# Changes to a minibinder against a putative bacterial sulfurtransferase

A tryptophan on one of the target's helices was the landmark of this site, offering both a broad ring to lean on and a hydrogen-bond donor. The target was a putative bacterial sulfurtransferase, and its designed partner was a 94-residue minibinder. All structures and binding outcomes here came from computer prediction, and none from experiment.

Target sequence: MTYKTIISANELAEHLHDTNWVILDARFTLDDETWGQSQYQAGHIPGAHYANLAADLSGTVIPGHTGRRPLPPSDVFANTLSQWGIGPNTQVIVYDASGGLMAASRTWWMLRWLGHDAVAVLDGGWTRWLNAGYPIASEVPTLTPALFVAQERTDYLANVELVDNVRQNPEWAVFDSRSEAGFHGGGVYHDPVRGHIVGARLADRANTLDSHGLFRSPQELRQYYTRLLGEIPIERTVFYCGSGVTAAQNLLAVAHAGLGDAKHYVGSWSEWIIDPARPVEL

Starting binder: MVEVRTFEYENDFIEAILIEEEDKVLAFVSIYGIETEEEAKEAIKEAEEIAKEMMKEFGFEEDKNAKKEVKILSEDDDGDLMVSLKIEYKKKKS

In silico complex, binder last:
């Protein structure tokens, strides 16, 4: 069985001894970049390697040019994947604290960006795994490197020029994945400018989840996105957020719904606001 | 020898883990989905009570000199907060 979007804790527990499976712990916080590794050292899913959002899943920030979480070069990330033992026949499972609400969905998307479709996010994340009573470990597993060959899918990306060109085009949809408060410039902000991209519509990532913090069914998600999109095809749909991390939750949900792969504006709000001539709205 | 224990908690926004080492025991409690700093201060008290209950449940006596580390952290770009508690008890010799 190959998992391409979501895996439950019960399903994952049946595969803890599979030698062609690689599990990544991507727990991370913005204010303390050591928190995730400290939690990993305290306990993790047996066999999991730690994946660091800042060091492994993000490239170099170039002030005045990139957003807060640019992609690493594809060859750099491919080498990281190889070191984790990920090859062409590897099933990858990624988790964070709350089931893809941050770095796990970003990791999932980055693997697909490089052509690897056998990747799934643990539904409900570390919290659900722990609270269900499944096994945990604290030992760091032995690395057994593989060869990962990147097959980059450039059509998964939207750059700032594309977004600016299409944001008011009725044949396209640009969605802000942040909360309603963040979309209107409220709440805690990590950027100096508040608001959203003129022409963008809100697709709050929380709408992908049920009341227990699990992803909604494929059928529910398909109905949700079909209502938002109408006749707009998925290849003319773009998702962004603050730094290009949480938008991946919508991208995962769209794929889980069976609707294909939308475009990711990875630079997101943090990149958009660099040029004050770019239109913003509250 | 290191033993890892969990507290099965049905709230999807709370997690707790206890690590027993030779001469100490560590509790880690995390509470997610917090919207304000005022709520975070209350969550700190909740995390401390959870750690105390977990230590008691697994048979460890309170260490009045426990080392404690408490952090209020940003969970994501949307400004949600979390509380992270680490508390260390020294084990009594028997």

That tryptophan, W35, met the binder's L73, M82 and S84. To one side, the binder's first two strands lay against target residues T127 to I136. To the other, an acidic binder loop faced the target's R68 and R205.

Round 1. F13N left the modelled interaction about as strong as before. This loop phenylalanine had only grazed the target's T127, and asparagine found no steady partner, so the ring apparently contributed little. The starting design remained the running best.

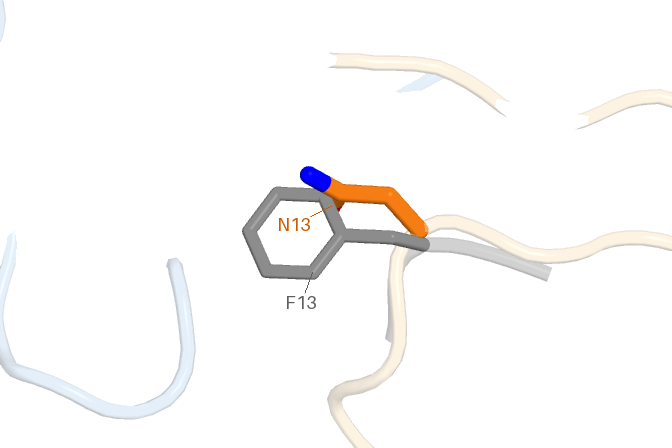
F13N, with no target residue near enough to draw; close-ups show the old side chain in gray, the new in orange and any target residues in blue. Dashes in these pictures mark polar contacts in a single prediction; the description keeps to bonds found in a majority of the models.

Round 2. With A16I, the design was predicted to bind far more weakly. The alanine in strand 2 had brushed the target's L130, whereas isoleucine held no lasting contact. Despite gains elsewhere, the binder lost D12's salt bridge to target R128 and I14's backbone hydrogen bond to target N131, suggesting that the added bulk disturbed this stretch.

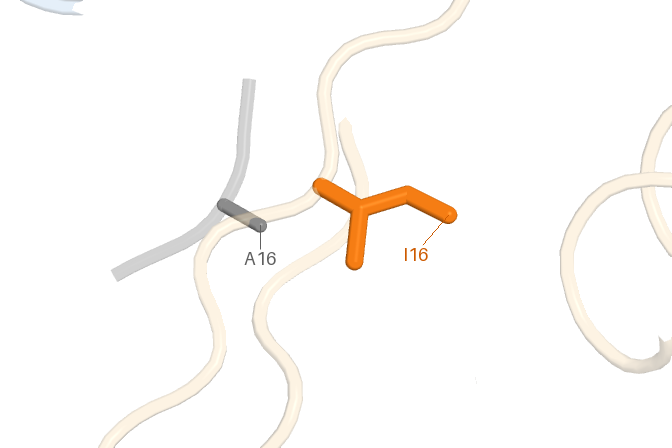
A16I, with no target residue close enough to show.

Round 3. E15A scored above the running best and took its place. The glutamate, also in strand 2, had hydrogen-bonded to the target's T127 and rested on L130, while alanine only skimmed those two and W126. Perhaps the hydrogen bond had not repaid the cost of partly burying a charge beside nonpolar side chains.

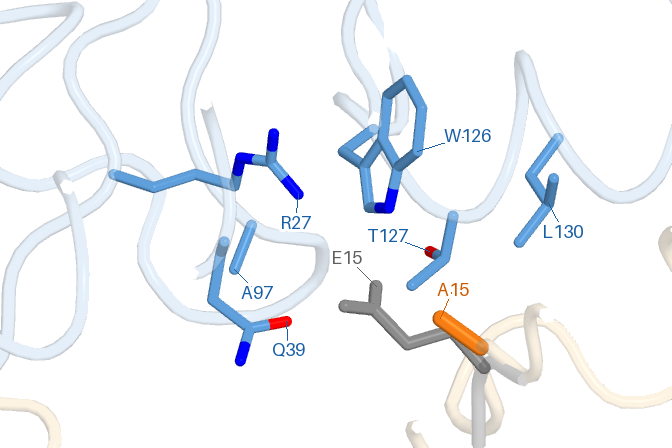
E15A, with target residues including W126, T127 and L130.

Round 4. T6G made the modelled interaction stronger and was carried forward with E15A. Threonine in strand 1 had pressed against the target's L130. Glycine made only glancing contact with that residue and I136, but the binder's V4 now reached target A137. Removing the side chain may have let the strand settle closer.

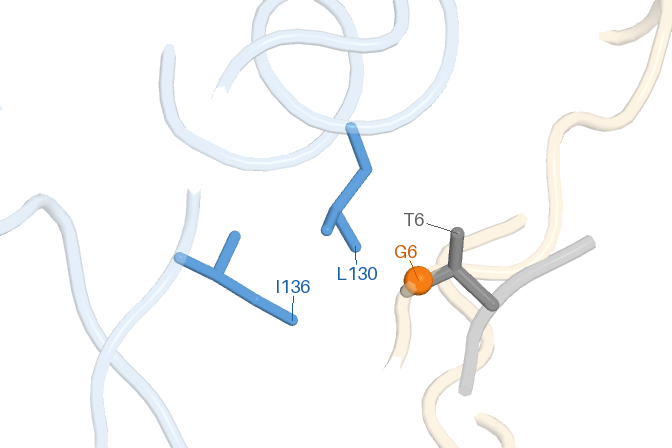
T6G beside the target's L130 and I136.

Round 5. F7L/L73H/D76Y scored below the running best. L7 stayed at the fringe, and H73 kept leucine's contacts with target T29 and W35, though with a more polar side chain. Y76 lay against the target's M102, R205 and T246 but gave up the salt bridge to R205. Either the added polarity or the lost charge could have hurt, and neither was tested alone.

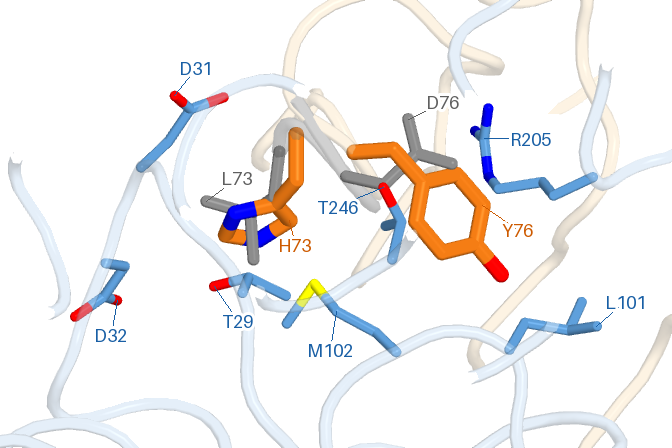
D76Y and L73H, with target residues including T29, M102, R205 and T246.

Round 6. D12N/Y32K/M82K was predicted to bind far more weakly. The old residues had supplied a salt bridge from D12 to target R128 and packing from both Y32 and M82 against target W35. The new binder could not be placed reliably, so there were no contacts to interpret, although two lysines near that ring were a plausible burden.

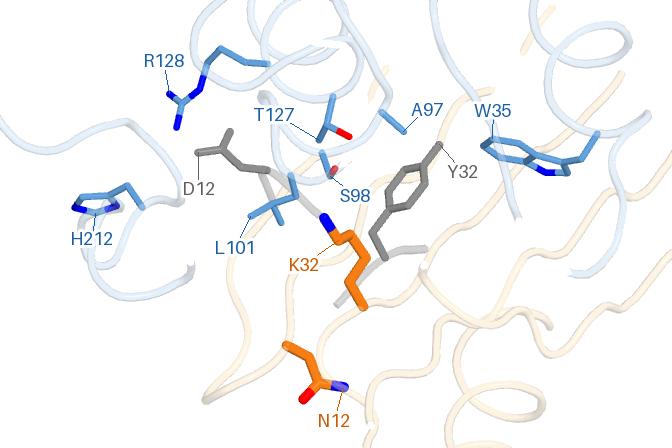
Y32K and D12N, with target residues including W35, A97 and R128.

Round 7. G6L weakened the modelled interaction. Leucine made fuller contact than glycine had, against the target's G133 and I136, yet binder V4 left target A137 and binder E8 left target G133. The side chain probably propped strand 1 away from the surface, which fitted the earlier gain from removing threonine.

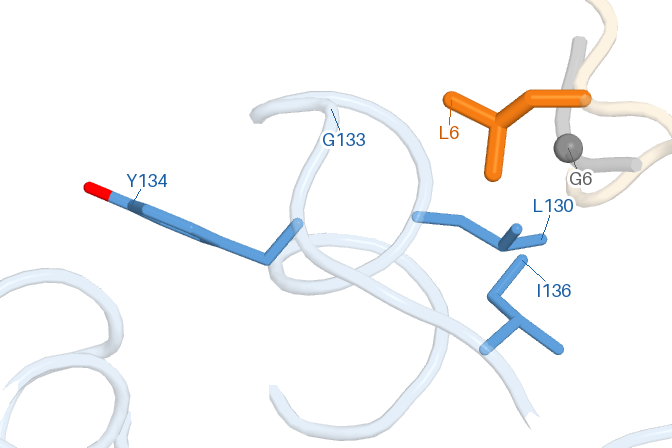
G6L among the target's L130, G133, Y134 and I136.

Round 8. Y32K, now on its own, scored below the running best. The loop tyrosine had nestled against target W35 and A97. Lysine instead hydrogen-bonded to the target's S98, T127 and A97 backbone, but no longer touched W35. Those polar bonds apparently could not make up for the aromatic packing.

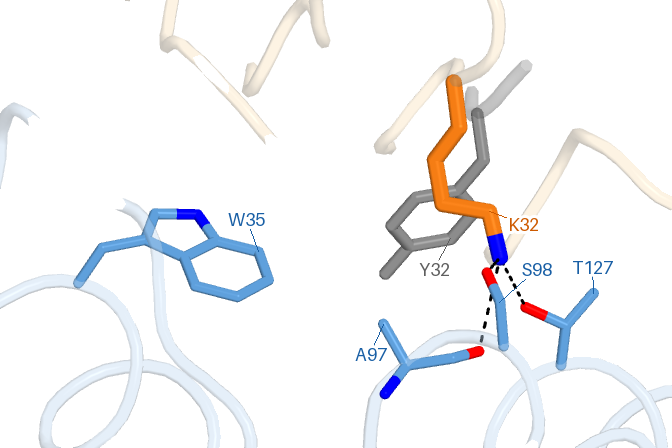
Y32K with the target's W35, A97, S98 and T127.

Round 9. D77W made little difference to predicted binding and was not kept. In the acidic loop, aspartate had formed a salt bridge with target R68 and a hydrogen bond with S243. Tryptophan leaned on the target's L30 and H190 instead, in what looked like an even trade.

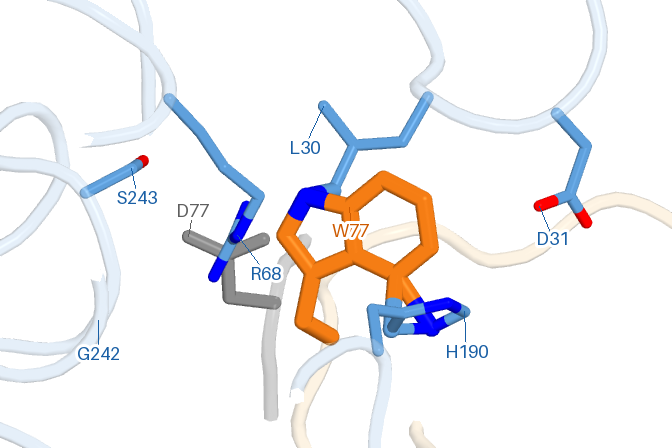
D77W, with target residues including L30, R68, H190 and S243.

Round 10. G6F/L73Q/D77Y scored far below the running best. F6 met target L130 and G133, and the binder lost the same V4 and E8 contacts as with G6L. Q73 hydrogen-bonded to target T29 but let go of W35, while Y77 exchanged its predecessor's salt bridge for packing and a hydrogen bond to target R69. Bulk at position 6 and the lost tryptophan contact were the likelier causes.

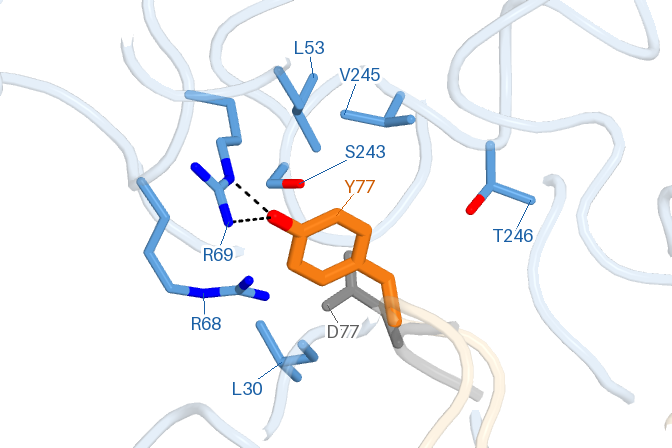
D77Y, with target residues including L30, R68, R69 and S243.

Round 11. After I19F/Y32I/S84K, the modelled interaction became much weaker. F19 lost isoleucine's contact with target A42, and I32 lost tyrosine's with target W35. K84 gained a salt bridge to the target's D32 but lacked serine's hydrogen bond to W35. The whole binder shifted, and its Y9 backbone released target N131, so no single change could be blamed.

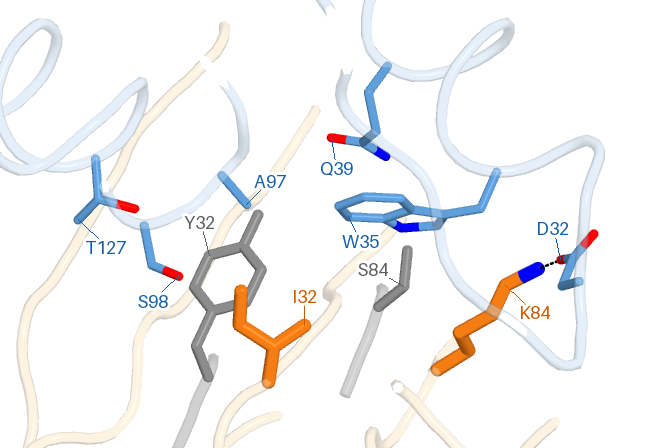
Y32I and S84K, with target residues including D32, W35, A97 and S98.

Round 12. The F7P design was predicted to bind more weakly. Phenylalanine had scarcely reached the target's N131 and proline had no steady contact, but binder Y9 lost its backbone hydrogen bond to N131, and binder V4 slipped off target A137. Proline restricts the backbone, and here it may have bent the loop unfavorably.

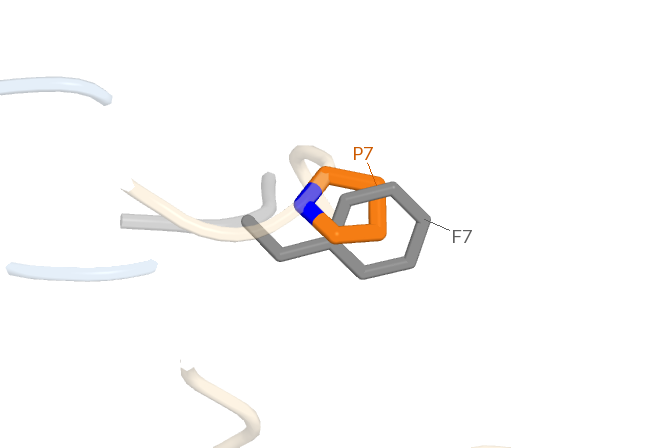
F7P, with no target residue within drawing distance.

Round 13. E8P/D12E/I19V was predicted to bind more tightly and became the running best. P8 sat against target N131, whereas glutamate had touched G133. E12 gave up aspartate's salt bridge to target R128 for a backbone hydrogen bond to T127 and contact with H212, and V19 still reached target A42. Proline may have suited the loop at this position, but the credit could not be divided among the three changes.

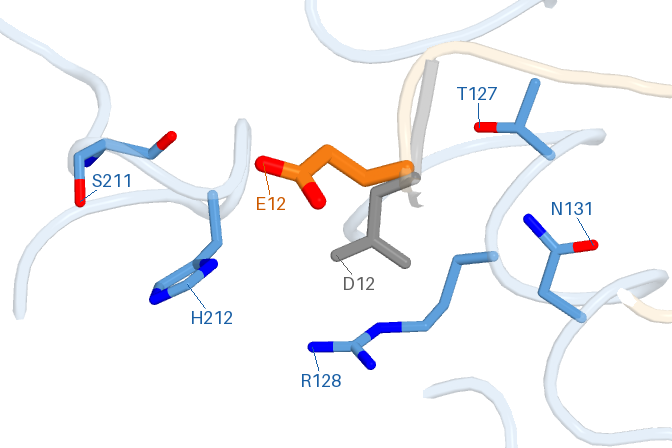
D12E, with target residues including T127, R128 and H212.

Round 14. S74Q scored about level with the running best, which stayed in place. The side chain, in strand 4, switched its hydrogen bond from target D31 to H190. The backbone bonds to the target's L30 and D31 survived, which probably explained the tolerance.

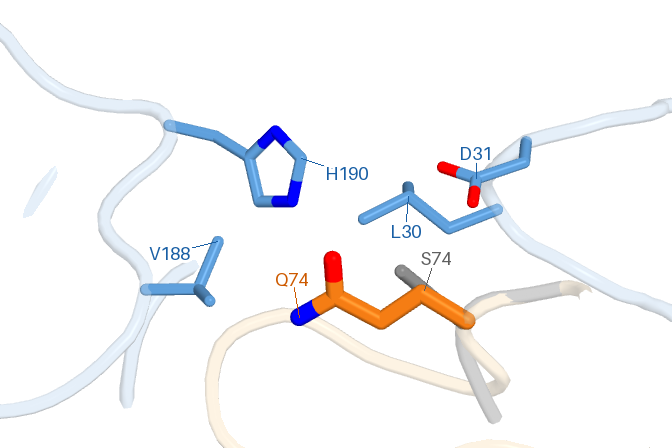
S74Q with the target's L30, D31, V188 and H190.

Round 15. With D77E, predicted binding hardly moved, and aspartate was retained. The longer acid lost the salt bridge to target R68, instead touching the target's R178 and hydrogen-bonding to T246 and the G242 backbone. As with tryptophan, other partners seemed to compensate.

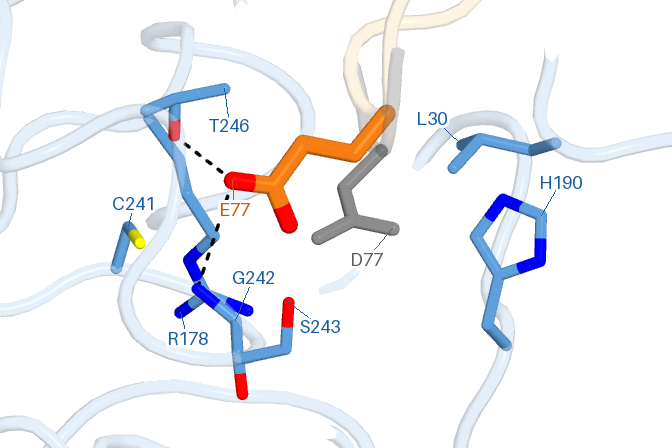
D77E, with target residues including R178, G242 and T246.

Round 16. Y9Q left the modelled interaction essentially unchanged and was not adopted. Both residues hydrogen-bonded to the target's N131 through the backbone, so the loop's path appeared to matter more here than the side chain.

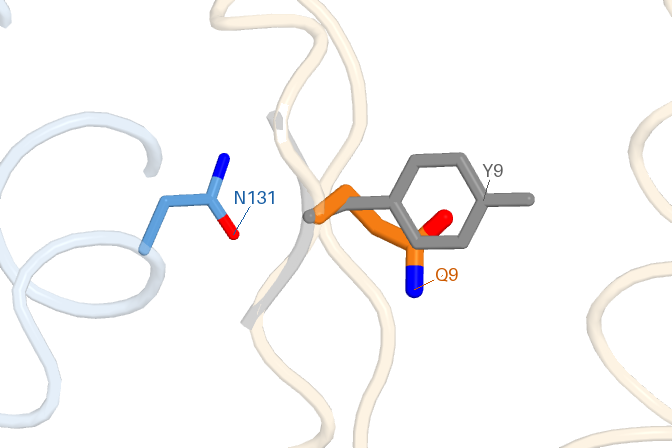
Y9Q beside the target's N131.

Round 17. V4F/E12R/D80A scored below the running best. F4 kept target I136 but exchanged A137 for S138, R12 lost the backbone hydrogen bond to target T127, and A80 dropped a faint contact with target R205. The binder's I17 and V19 also came away from target I136 and A42, respectively. The first two strands seemed less well seated, though no change was isolated as the cause.

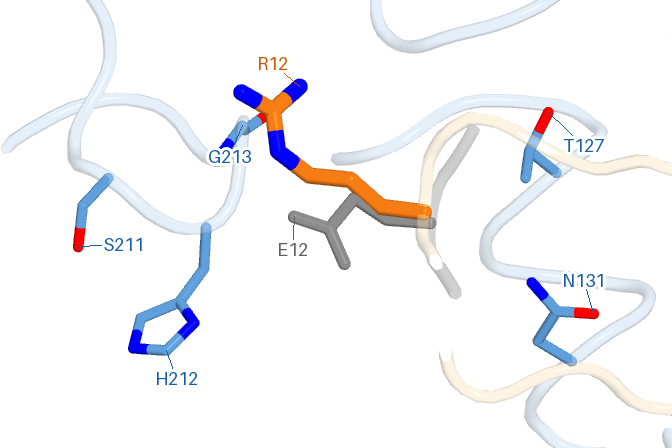
E12R, with target residues including T127, H212 and G213.

The best design overall came from round 13. It carried T6G/E8P/D12E/E15A/I19V, had a confidently modelled interface and was predicted to bind far more tightly than the start.

Final binder: MVEVRGFPYENEFIAAILVEEEDKVLAFVSIYGIETEEEAKEAIKEAEEIAKEMMKEFGFEEDKNAKKEVKILSEDDDGDLMVSLKIEYKKKKS

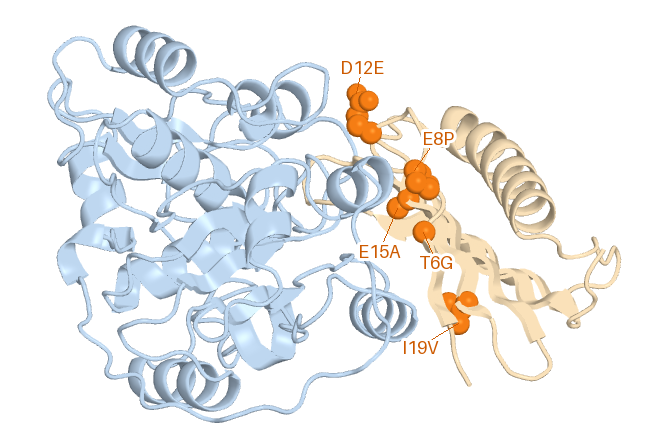
The final complex, with the target in pale blue, the binder in pale orange and the side chains that differ from the start as orange spheres.

For this target, the predictions favored surrounding its W35 with uncharged binder residues: an aromatic at 32, nonpolar side chains at 73 and 82, and a small hydrogen-bonding one at 84. Of these, only position 32 was tested alone. Near the target's L130 they favored glycine at binder position 6 and alanine at 15 and 16, with modest aliphatic residues at 4, 17 and 19 covering target I136 and A42.

Backbone hydrogen bonds carried much of the rest, from binder positions 9, 11 and 14 to target N131 and from 74 to target L30 and D31. Binder acids at 76 and 78 paired with target R205, while binder positions 9, 13, 74 and 77 tolerated the single changes tried. The predictions argued against bulk at binder positions 6 and 16, proline at 7 and lysine at 32.